Q: This target site sets a mixed chemical problem. A greasy groove between helices needs filling, polar loops beside it offer hydrogen bonds, and a band of arginines along one edge carries positive charge. The target is ribosomal RNA large subunit methyltransferase H from Eubacteriales, an enzyme that methylates ribosomal RNA. The binder is a 71-residue miniprotein. All the structures and binding outcomes discussed here are computed, not measured.

Target sequence: MNIICISPLKKLDSPYAEAVREYEKRLGRYCKIKLFSTKSAPPWSPAAEILTITSGLAGAPMLSSEEFAARLAQYGLNGQTRLHFILADGPAVSENCLSLSHAQLSQPLLTVLLYEQIYRAFRIIHRHSYHK

Starting binder sequence: SSLEEELRALAEEFVEKLIEERGSKDASAAELQQYAREFVEKYREKFSSMSPQQAFELALLLIILAFMPAD

A model of the two together, with the target as the first chain:
């Protein structure tokens, strides 16, 4: 699976950049993942699944870690090879939107939390993928 | 910084005790956020130079990193 995360920030500062890098290292065994700014992101692919990520937005669905893992697993079963996470810049709601927190979080922290949730999801998927 | 290094070490110790009490390293996003609030409360004087939101966000980052599962 090829995962692209798109942030409105041009760059993450320390200590957030270091945290994202550590998760990227650990995620390398499960997927290909990279963080882009909005301006540097590759063109949208019509074949990509797109999820908008927000925080502190009433009415945006929140998933448990098990539910989020199940959604990622379902993309793999459906043959989806490309997934784009868009870190929302403001209260705009897209058709396919998830909130990671009832509290509104800064963009750097929302980014780290997204990476943590993706990593936890793959750990859950591996636990469910038939213990040999 | 010296304060950041100290808070990181305290967060690791805090989380180690939580894992022992819970018997598990698994924590939901909601649980991580609650633990961050508890960490700020326990070490309030260490966060006194920060706004409440800055303290919460730093604490949440440190708690997330301390709970990171081993590979």
């Amino acid at each position: 699976m090829n995962i692209i995360c798109i942030s409105p920030l041009k760059k993450l500062d320390s200590p957030y950049a270091e945290a994202v890098r550590e998760y990227e290292k650990r995620l390398g065994r499960y997927c290909k993942i990279k963080l882009f700014s909005t301006k540097s992101a590759p063109p949208w692919s019509p074949a990509a699944e797109i999820l908008t990520i927000t925080s502190g937005l009433a009415g945006a669905p929140m998933l448990s870690s098990e539910e989020f893992a199940a959604r990622l697993a379902q993309y793999g079963l459906n043959g989806q090879t490309r997934l784009h996470f868009i870190l929302a810049d403001g209260p705009a709601v897209s058709e396919n939107c998830l909130s990671l927190s009832h509290a509104q979080l800064s963009q750097p922290l929302l980014t780290v939390l997204l990476y943590e949730q993706i990593y936890r999801a793959f750990r859950i998927i591996h636990r469910h993928s038939y213990h040999k | 910084s010296s304060l950041e290094e100290e808070l990181r070490a305290l967060a690791e110790e805090f989380v180690e005790k939580l894992i022992e009490e819970r018997g598990s390293k698994d924590a939901s996003a909601a649980e991580l956020q609650q633990y961050a609030r508890e960490f700020v409360e326990k070490y309030r004087e260490k966060f006194s130079s920060m706004s409440p939101q800055q303290a919460f966000e730093l604490a949440l980052l440190l708690i997330i990193l301390a709970f990171m599962p081993a590979d």

How does the starting design meet the site?

A: In the model, the binder's third helix does most of the work. Its Leu60, Leu61, Ile64, Leu65 and Met68 lie along the groove, near the target's Tyr16, Ala19, Tyr23, Leu109 and Val112. Its Glu57 bonds to the target's Ser106. Elsewhere, the binder's loop residue Asp26 forms a salt bridge with the target's Arg127, and Gln33 on helix 2 hydrogen-bonds to the target's Ser101. Each variant below pairs two substitutions, so credit or blame is usually shared.

Q: Take E57I/A70D, both on helix 3. Glu57 hydrogen-bonds to the side chain and backbone of the target's Ser106 and packs against Leu109. Ala70 makes a backbone hydrogen bond to the target's Arg123. What happens?

A: The variant is expected to be a much weaker binder than the starting design, which stays the best design so far. The model finds no reliable placement for it. A likely factor is that isoleucine cannot replace glutamate's hydrogen bonds to Ser106, though A70D may contribute.

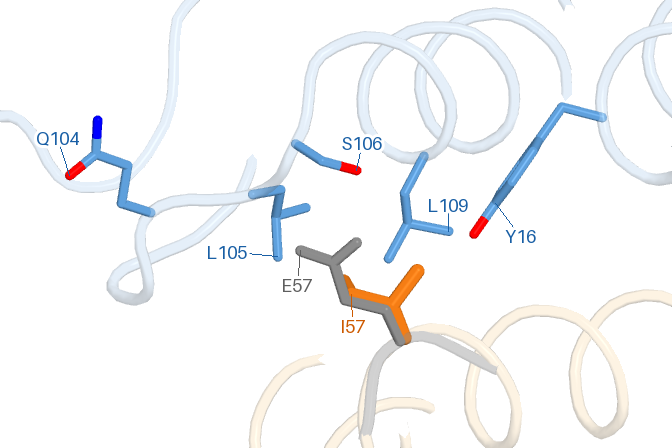
E57I laid onto the earlier design's pose, with the old side chain gray, the new one orange, and the target's Tyr16, Gln104, Leu105, Ser106 and Leu109 blue. Only one of the repeated predictions is pictured each time, with dashes for its possible hydrogen bonds; the text goes by what most predictions agree on, which may be fewer bonds.

Q: Next, L60K/D71N. Leu60, on helix 3, packs on the target's Leu109. Asp71, at the chain's end, only grazes the target's Arg26, Arg29, Tyr119 and Arg123.

A: This variant scores far below the best design so far, again without a dependable pose. Lysine probably puts a charge where the target offers a greasy surface. D71N also removes a negative charge near arginines, so the blame cannot be divided.

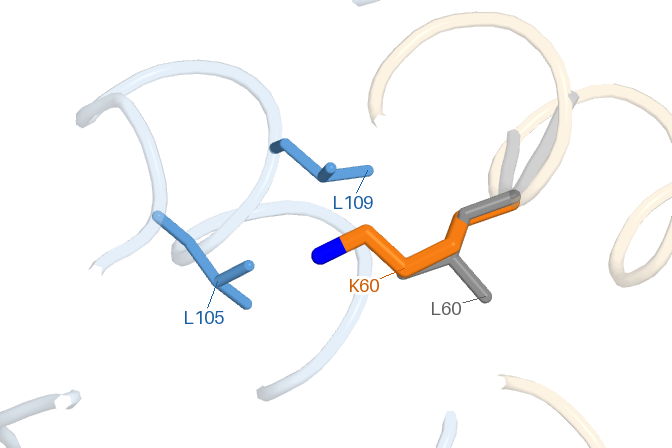
L60K laid onto the earlier design's pose, beside the target's Leu105 and Leu109.

Q: What about D26Y/Q33N? Asp26 holds the salt bridge to the target's Arg127, and Gln33 bonds to the target's Ser101.

A: The variant is superior by the score, and both substitutions are carried forward. Tyr26 gives up the salt bridge but packs on the target's Arg120, Ile124 and His131. Asn33 keeps the Ser101 bond, and its side chain adds one to the backbone of the target's Leu100. The shorter amide may suit this polar loop better, but the pair does not show which substitution brings the predicted gain.

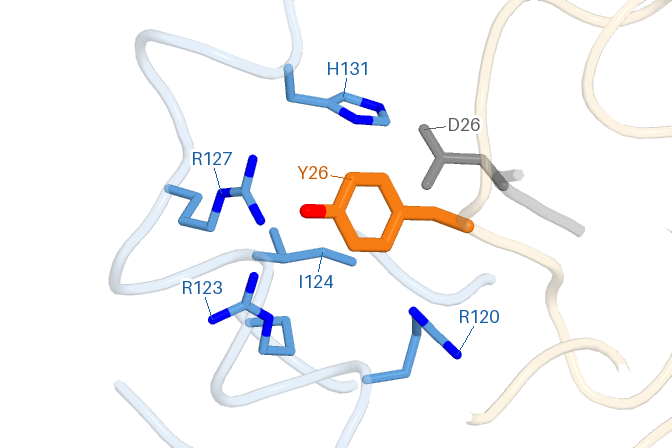
D26Y beside the target's Arg120, Arg123, Ile124, Arg127 and His131.

Q: Now I64K/L65P, neighbours on helix 3. Ile64 packs on the target's Tyr23, Leu113 and Glu116, while Leu65 lightly touches Ala19.

A: A large predicted loss, with no trustworthy pose, so neither is kept. Lysine brings charge to a largely greasy contact, and proline tends to disrupt a helix. Either could be responsible.

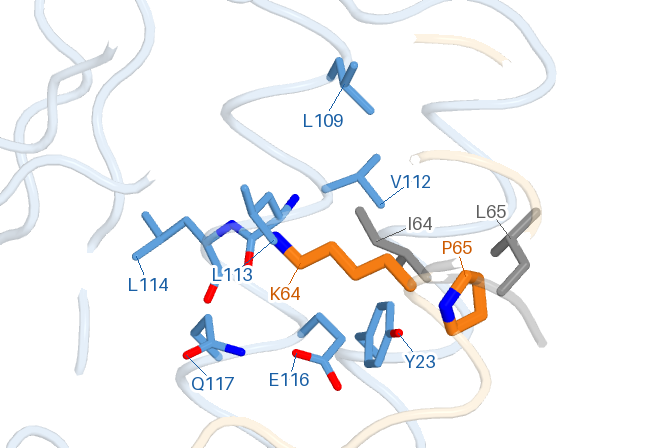
I64K and L65P laid onto the earlier design's pose, beside the target's Tyr23, Leu109, Val112, Leu113, Leu114, Glu116 and Gln117.

Q: Y26D/D71E returns position 26 to aspartate. Tyr26 packs on the target's Arg120, Ile124 and His131; Asp71 grazes Arg26 and Arg123. How does this pair fare?

A: The variant is a better predicted binder than the best design so far, and it takes that place. Asp26 now forms salt bridges with the target's Arg120 and Arg127, and its backbone bonds to Ser65. It also sits close to the target's Glu66, a like charge. Opposite charges probably help at position 26. Glu71 merely grazes Arg26, so its share is unclear.

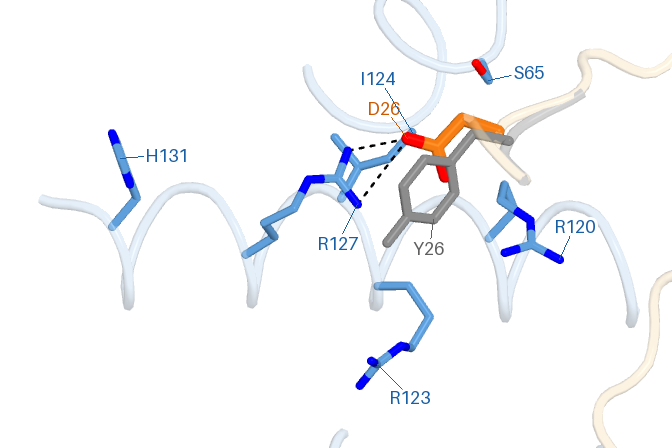
Y26D beside the target's Ser65, Arg120, Arg123, Ile124, Arg127 and His131.

Q: Consider I64Y/A70E. Ile64 still packs on the target's Tyr23, Leu113 and Glu116, and Ala70 now just brushes Arg26.

A: The variant is expected to be a far weaker binder, and its pose is not resolved with confidence. Tyrosine is bulkier than isoleucine and carries a polar hydroxyl, which may suit this contact poorly. A70E remains a possible cause too.

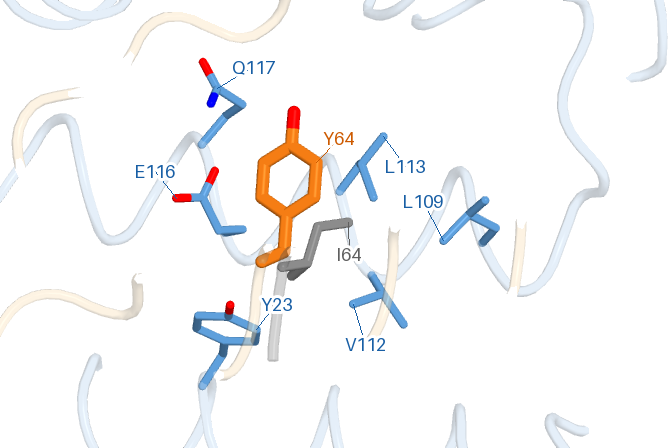
I64Y beside the target's Tyr23, Leu109, Val112, Leu113, Glu116 and Gln117.

Q: L60A/L61V trims two adjacent leucines. Leu60 packs on the target's Leu105 and Leu109, and Leu61 on Tyr16 and Leu109.

A: By the score it is far inferior to the best design so far. Ala60 keeps Leu109 but loses Leu105. Val61 exchanges Leu109 for Pro15 and Val112 while keeping Tyr16. Smaller side chains probably fill the groove less well, though the model does not separate the two.

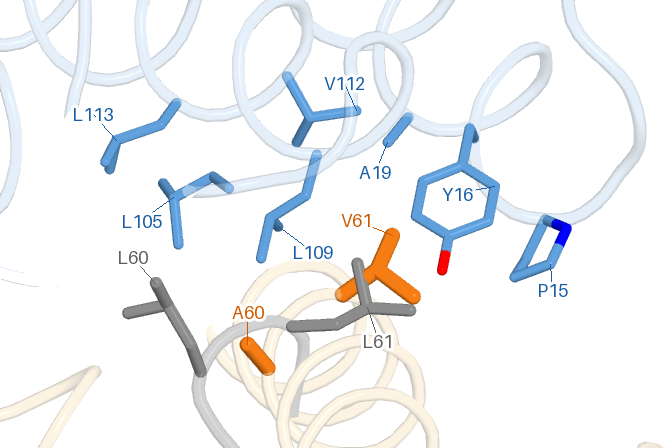
L60A and L61V beside the target's Pro15, Tyr16, Ala19, Leu105, Leu109, Val112 and Leu113.

Q: With D26M/M68Q, position 26 loses its charge and position 68 its greasy character. Asp26 has the salt bridges to the target's Arg120 and Arg127; Met68 packs on Glu22, Tyr23 and Arg26.

A: A steep predicted loss follows, and the binder has no settled position in the model. Methionine cannot form aspartate's salt bridges, which is one plausible reason. The polar glutamine at 68 is another candidate.

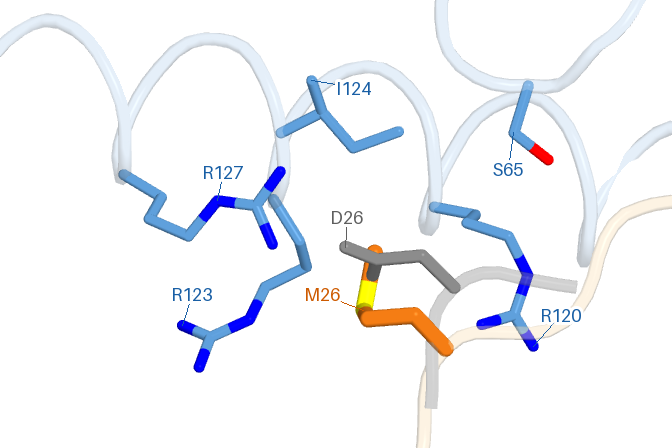
D26M beside the target's Ser65, Arg120, Arg123, Ile124 and Arg127.

Q: L61I/E71Y swaps one greasy side chain for another of the same size and a charged one for an aromatic. Leu61 packs on the target's Tyr16 and Leu109, and Glu71 brushes Arg26.

A: The variant scores below the best design so far, by a plain rather than a large margin. Ile61 keeps both contacts and adds Val112, while Tyr71 grazes Glu22 and Arg26. The contacts do not explain the drop; losing a negative charge near arginines is one possibility.

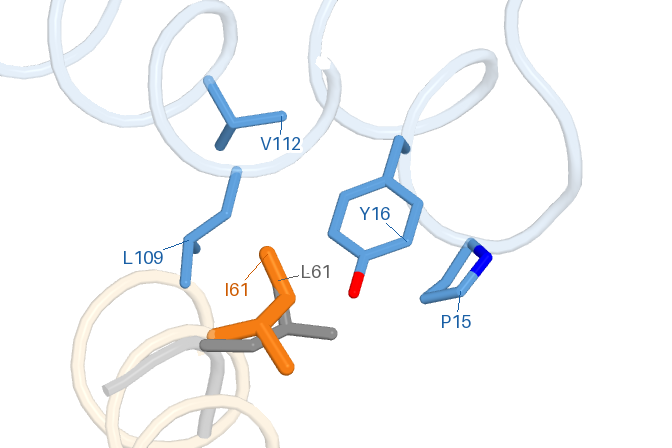
L61I beside the target's Pro15, Tyr16, Leu109 and Val112.

Q: What does N33H/E57H do? Asn33 bonds to the target's Ser101 and the backbone of Leu100. Glu57 bonds to Ser106 and packs on Leu109.

A: It is a much poorer predicted binder, and no placement can be relied on. Histidine differs from both residues in shape and from glutamate in charge, so the polar contacts are probably disturbed. Which position matters more is unknown.

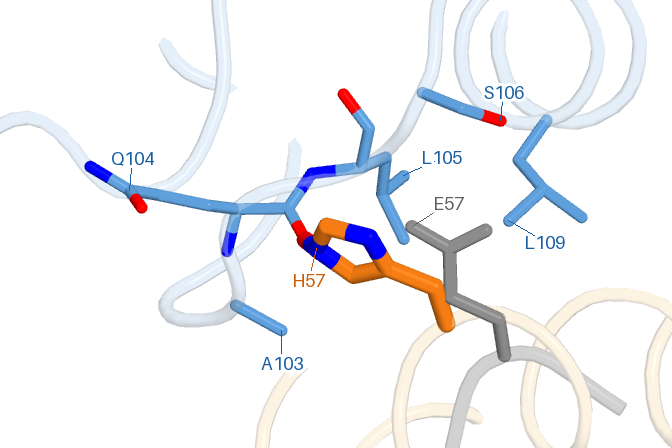
E57H beside the target's Ala103, Gln104, Leu105, Ser106 and Leu109.

Q: A27F/M68L puts a large aromatic in the loop and a different greasy residue on helix 3. Ala27 makes a backbone hydrogen bond to the target's Gln117, and Met68 packs on Glu22, Tyr23 and Arg26.

A: The variant scores above the best design so far, and both substitutions are carried forward. Phe27 keeps the backbone bond but shows no new side-chain contact. Leu68 keeps all of methionine's packing and gains a backbone hydrogen bond to Arg26. Leucine evidently preserves the greasy contact, but the source of the gain is not isolated.

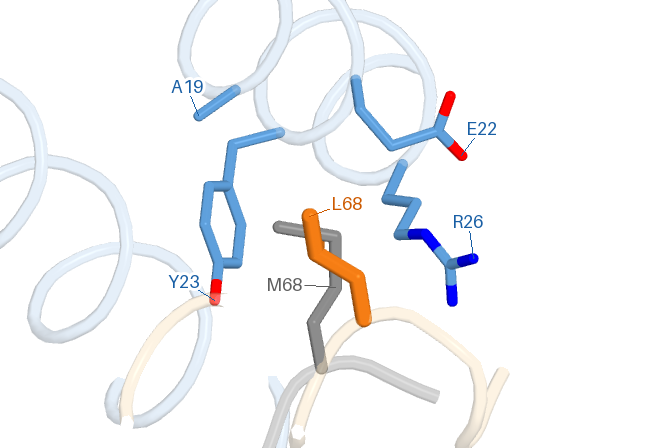
M68L beside the target's Ala19, Glu22, Tyr23 and Arg26.

Q: Next come two tryptophans in the loop, K25W/D26W. Lys25 makes a backbone hydrogen bond to the target's Arg120. Asp26 packs on Arg120 and Ile124 and has its salt bridge to Arg127.

A: The variant is expected to bind far more weakly. Trp25 only skims Arg120, Ser129 and Tyr130. Trp26 packs on Arg120, Arg123 and Ile124, but the salt bridge is gone. Added aromatic surface probably does not make up for the lost charge pairing.

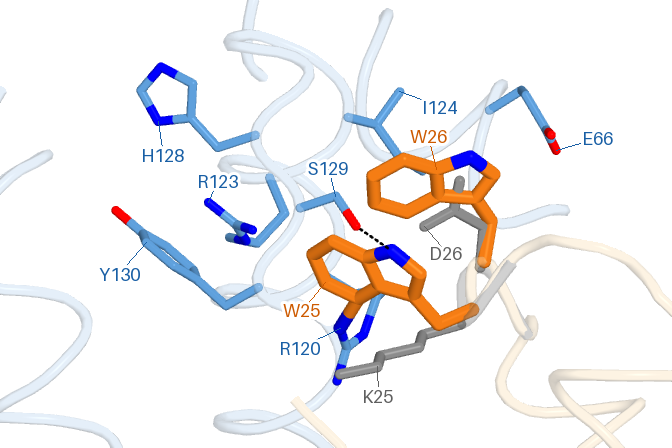
K25W and D26W beside the target's Glu66, Arg120, Arg123, Ile124, His128, Ser129 and Tyr130.

Q: And K25Y/E57K? Lys25 has that backbone bond to the target's Arg120, and Glu57 still bonds to Ser106 and packs on Leu109.

A: Another large predicted loss. Tyr25 keeps its backbone bond, and Lys57 still packs on Leu109, but the Ser106 bonds vanish. So does the bond from the binder's Gln53 to the backbone of the target's Gln104. Lost polar contacts are the likeliest reason, although K25Y is not cleared.

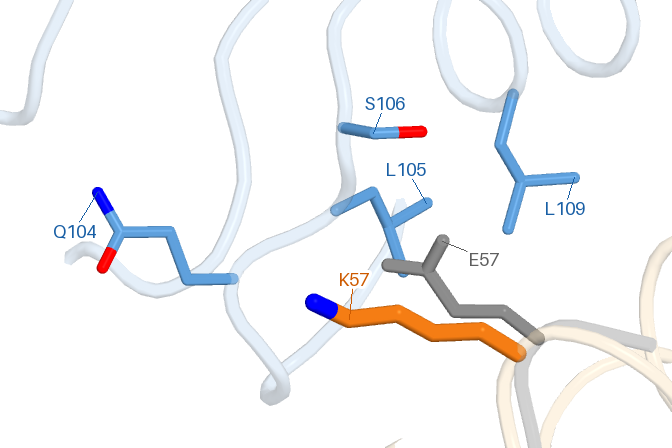
E57K beside the target's Gln104, Leu105, Ser106 and Leu109.

Q: L61F/P69K enlarges one side chain and puts a charge at another position. Leu61 packs on the target's Tyr16 and Leu109, while Pro69 barely reaches Arg26.

A: The variant is a better predicted binder and becomes the best design so far, with both substitutions kept. Phe61 packs on Pro15, Tyr16, Leu109 and Val112, so the larger aromatic probably fills the groove more fully. Lys69 has no lasting target contact. The binder's Glu71 now forms a salt bridge with the target's Arg120.

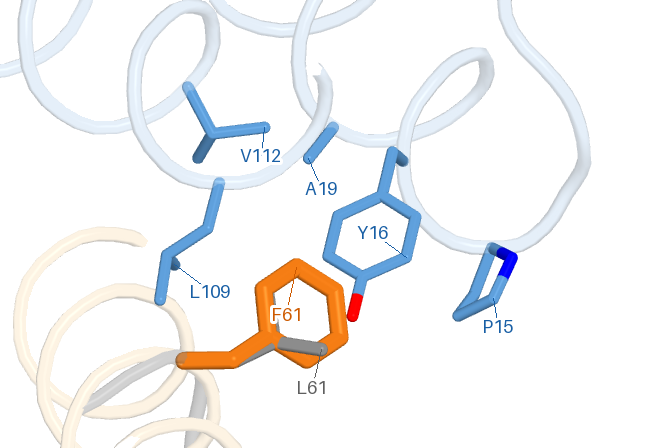
L61F beside the target's Pro15, Tyr16, Ala19, Leu109 and Val112.

Q: Now A29P/E71D. Ala29, on helix 2, packs on the target's Leu100, Leu113 and Gln117 and makes a backbone bond to Gln117. Glu71 now bonds to Tyr119 and forms salt bridges with Arg120 and Arg123.

A: A predicted loss, clear but not large. Pro29 loses Leu113 and the backbone bond. Asp71 keeps Tyr119 and Arg120 but loses Arg123, perhaps because its side chain is shorter. Either change could lower the score.

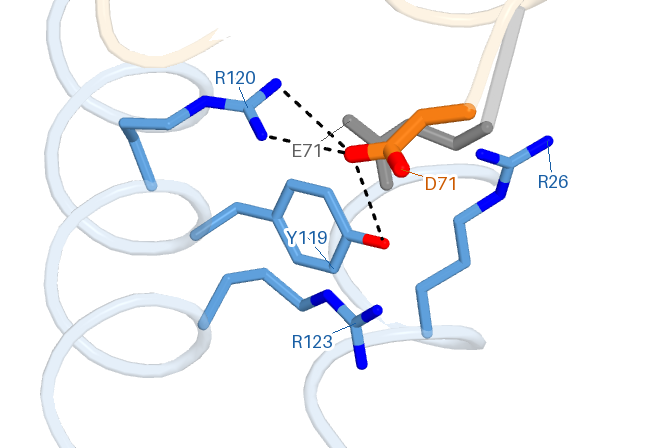
E71D beside the target's Arg26, Tyr119, Arg120 and Arg123.

Q: S28A/L60V makes two small cuts. Ser28, in the loop, packs on the target's Ser64, and Leu60 on Leu105 and Leu109.

A: Small cuts, yet the variant is far inferior by the score. Val60 keeps Leu109 but loses Leu105, as Ala60 does, and Ala28 just touches Ser65. The backbone bonds of the binder's Lys25, Asp26 and Phe27 also disappear. Reduced bulk at 60 is a likely factor, but S28A may share the cost.

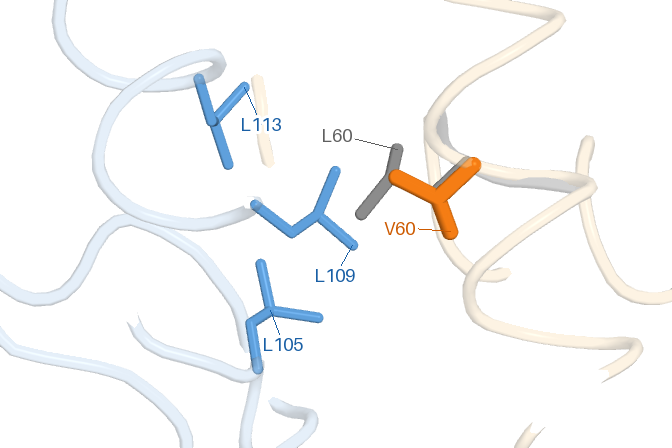
L60V beside the target's Leu105, Leu109 and Leu113.

Q: D26E/E57I keeps the charge at 26 and removes it at 57. Asp26 has its salt bridge to the target's Arg127 and its backbone bond to Ser65; Glu57 bonds to Ser106 and packs on Leu109.

A: The variant is predicted to bind much more weakly. Glu26 keeps the salt bridge but not the backbone bond. Ile57 still packs on Leu109 without the Ser106 bonds, and that polar loss probably weighs heavily. The longer acid at 26 is not tested separately.

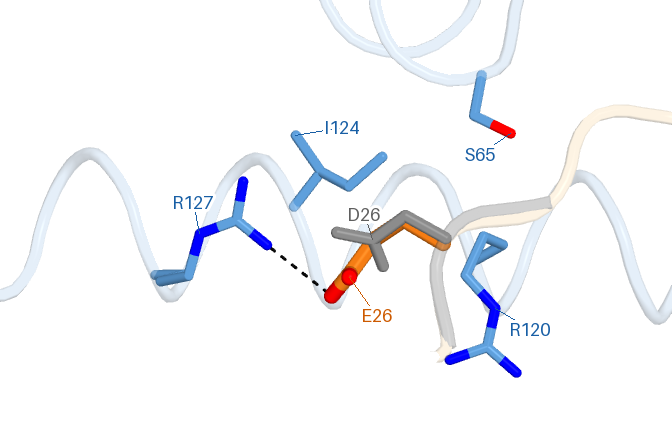
D26E beside the target's Ser65, Arg120, Ile124 and Arg127.

Q: What of K25R/L68K? Lys25 makes its backbone bond to the target's Arg120; Leu68 packs on Glu22, Tyr23 and Arg26 and has a backbone bond to Arg26.

A: The variant scores far below the best design so far, and the binder sits differently on the target. Arg25 has no stable contact. Lys68 instead bonds to the backbone of the target's Leu100 and packs on Gln117. A charged side chain probably suits the former greasy contact badly, but K25R changes at the same time.

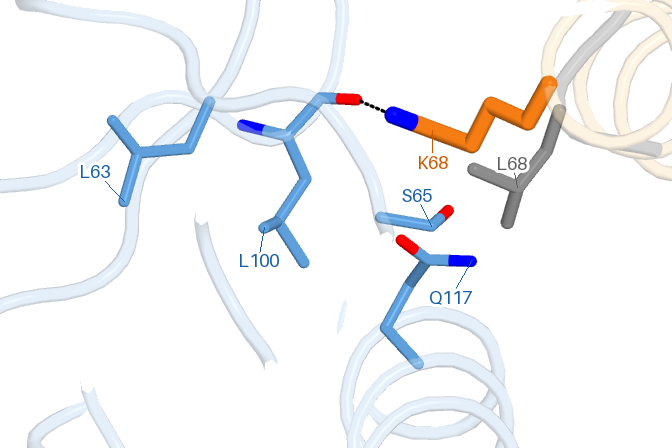
L68K, with the old binder laid onto the new pose, beside the target's Leu63, Ser65, Leu100 and Gln117.

Q: Which design stands at the end?

A: The one carrying A27F, Q33N, L61F, M68L, P69K and D71E, with aspartate back at 26. It is expected to be a far stronger binder than the starting design, and its modelled interface is confident.

Final binder sequence: SSLEEELRALAEEFVEKLIEERGSKDFSAAELNQYAREFVEKYREKFSSMSPQQAFELALFLIILAFLKAE

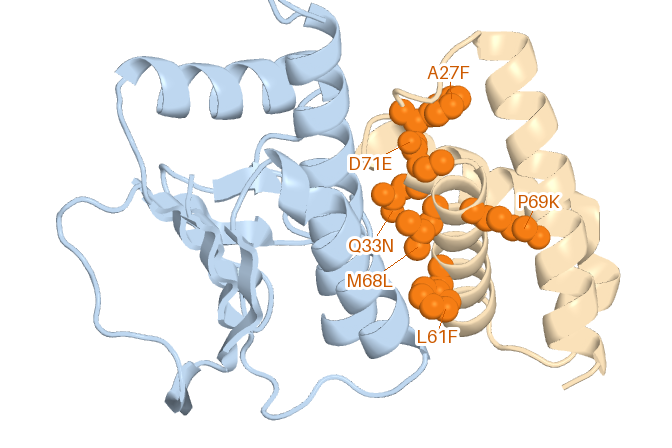
The whole final complex, with the target pale blue, the binder pale orange, and the side chains that differ from the start shown as orange spheres.

Q: So what does this target want from a binder?

A: The predictions favor a greasy helix 3 with polar contacts around it. Position 60 favors leucine: lysine, alanine and valine all accompany large losses. Position 61 favors phenylalanine, which reaches Pro15, Tyr16, Leu109 and Val112 on the target, though its gain comes with P69K. Position 64 favors isoleucine over lysine or tyrosine, and 68 favors leucine, with polar glutamine and charged lysine both in poor variants.

Around that core, Glu57 is best kept for its bonds to Ser106; every variant replacing it falls far behind. Asn33 suits the loop at Leu100 and Ser101. Negative charge suits the arginine edge: aspartate at 26, glutamate at 71. Tyrosine at 26 appears in one improved design, but the switch back to aspartate, made with D71E, scores higher still. Lys25 and Ala29 also look safer left alone, since every variant that changes them loses ground.

What to avoid is charge in the groove, trimmed leucines, and proline at 29 or 65. These remain leanings, since paired substitutions leave individual effects unproven. Phe27 is the clearest puzzle: it arrives with a predicted gain, yet its side chain shows no contact that explains it.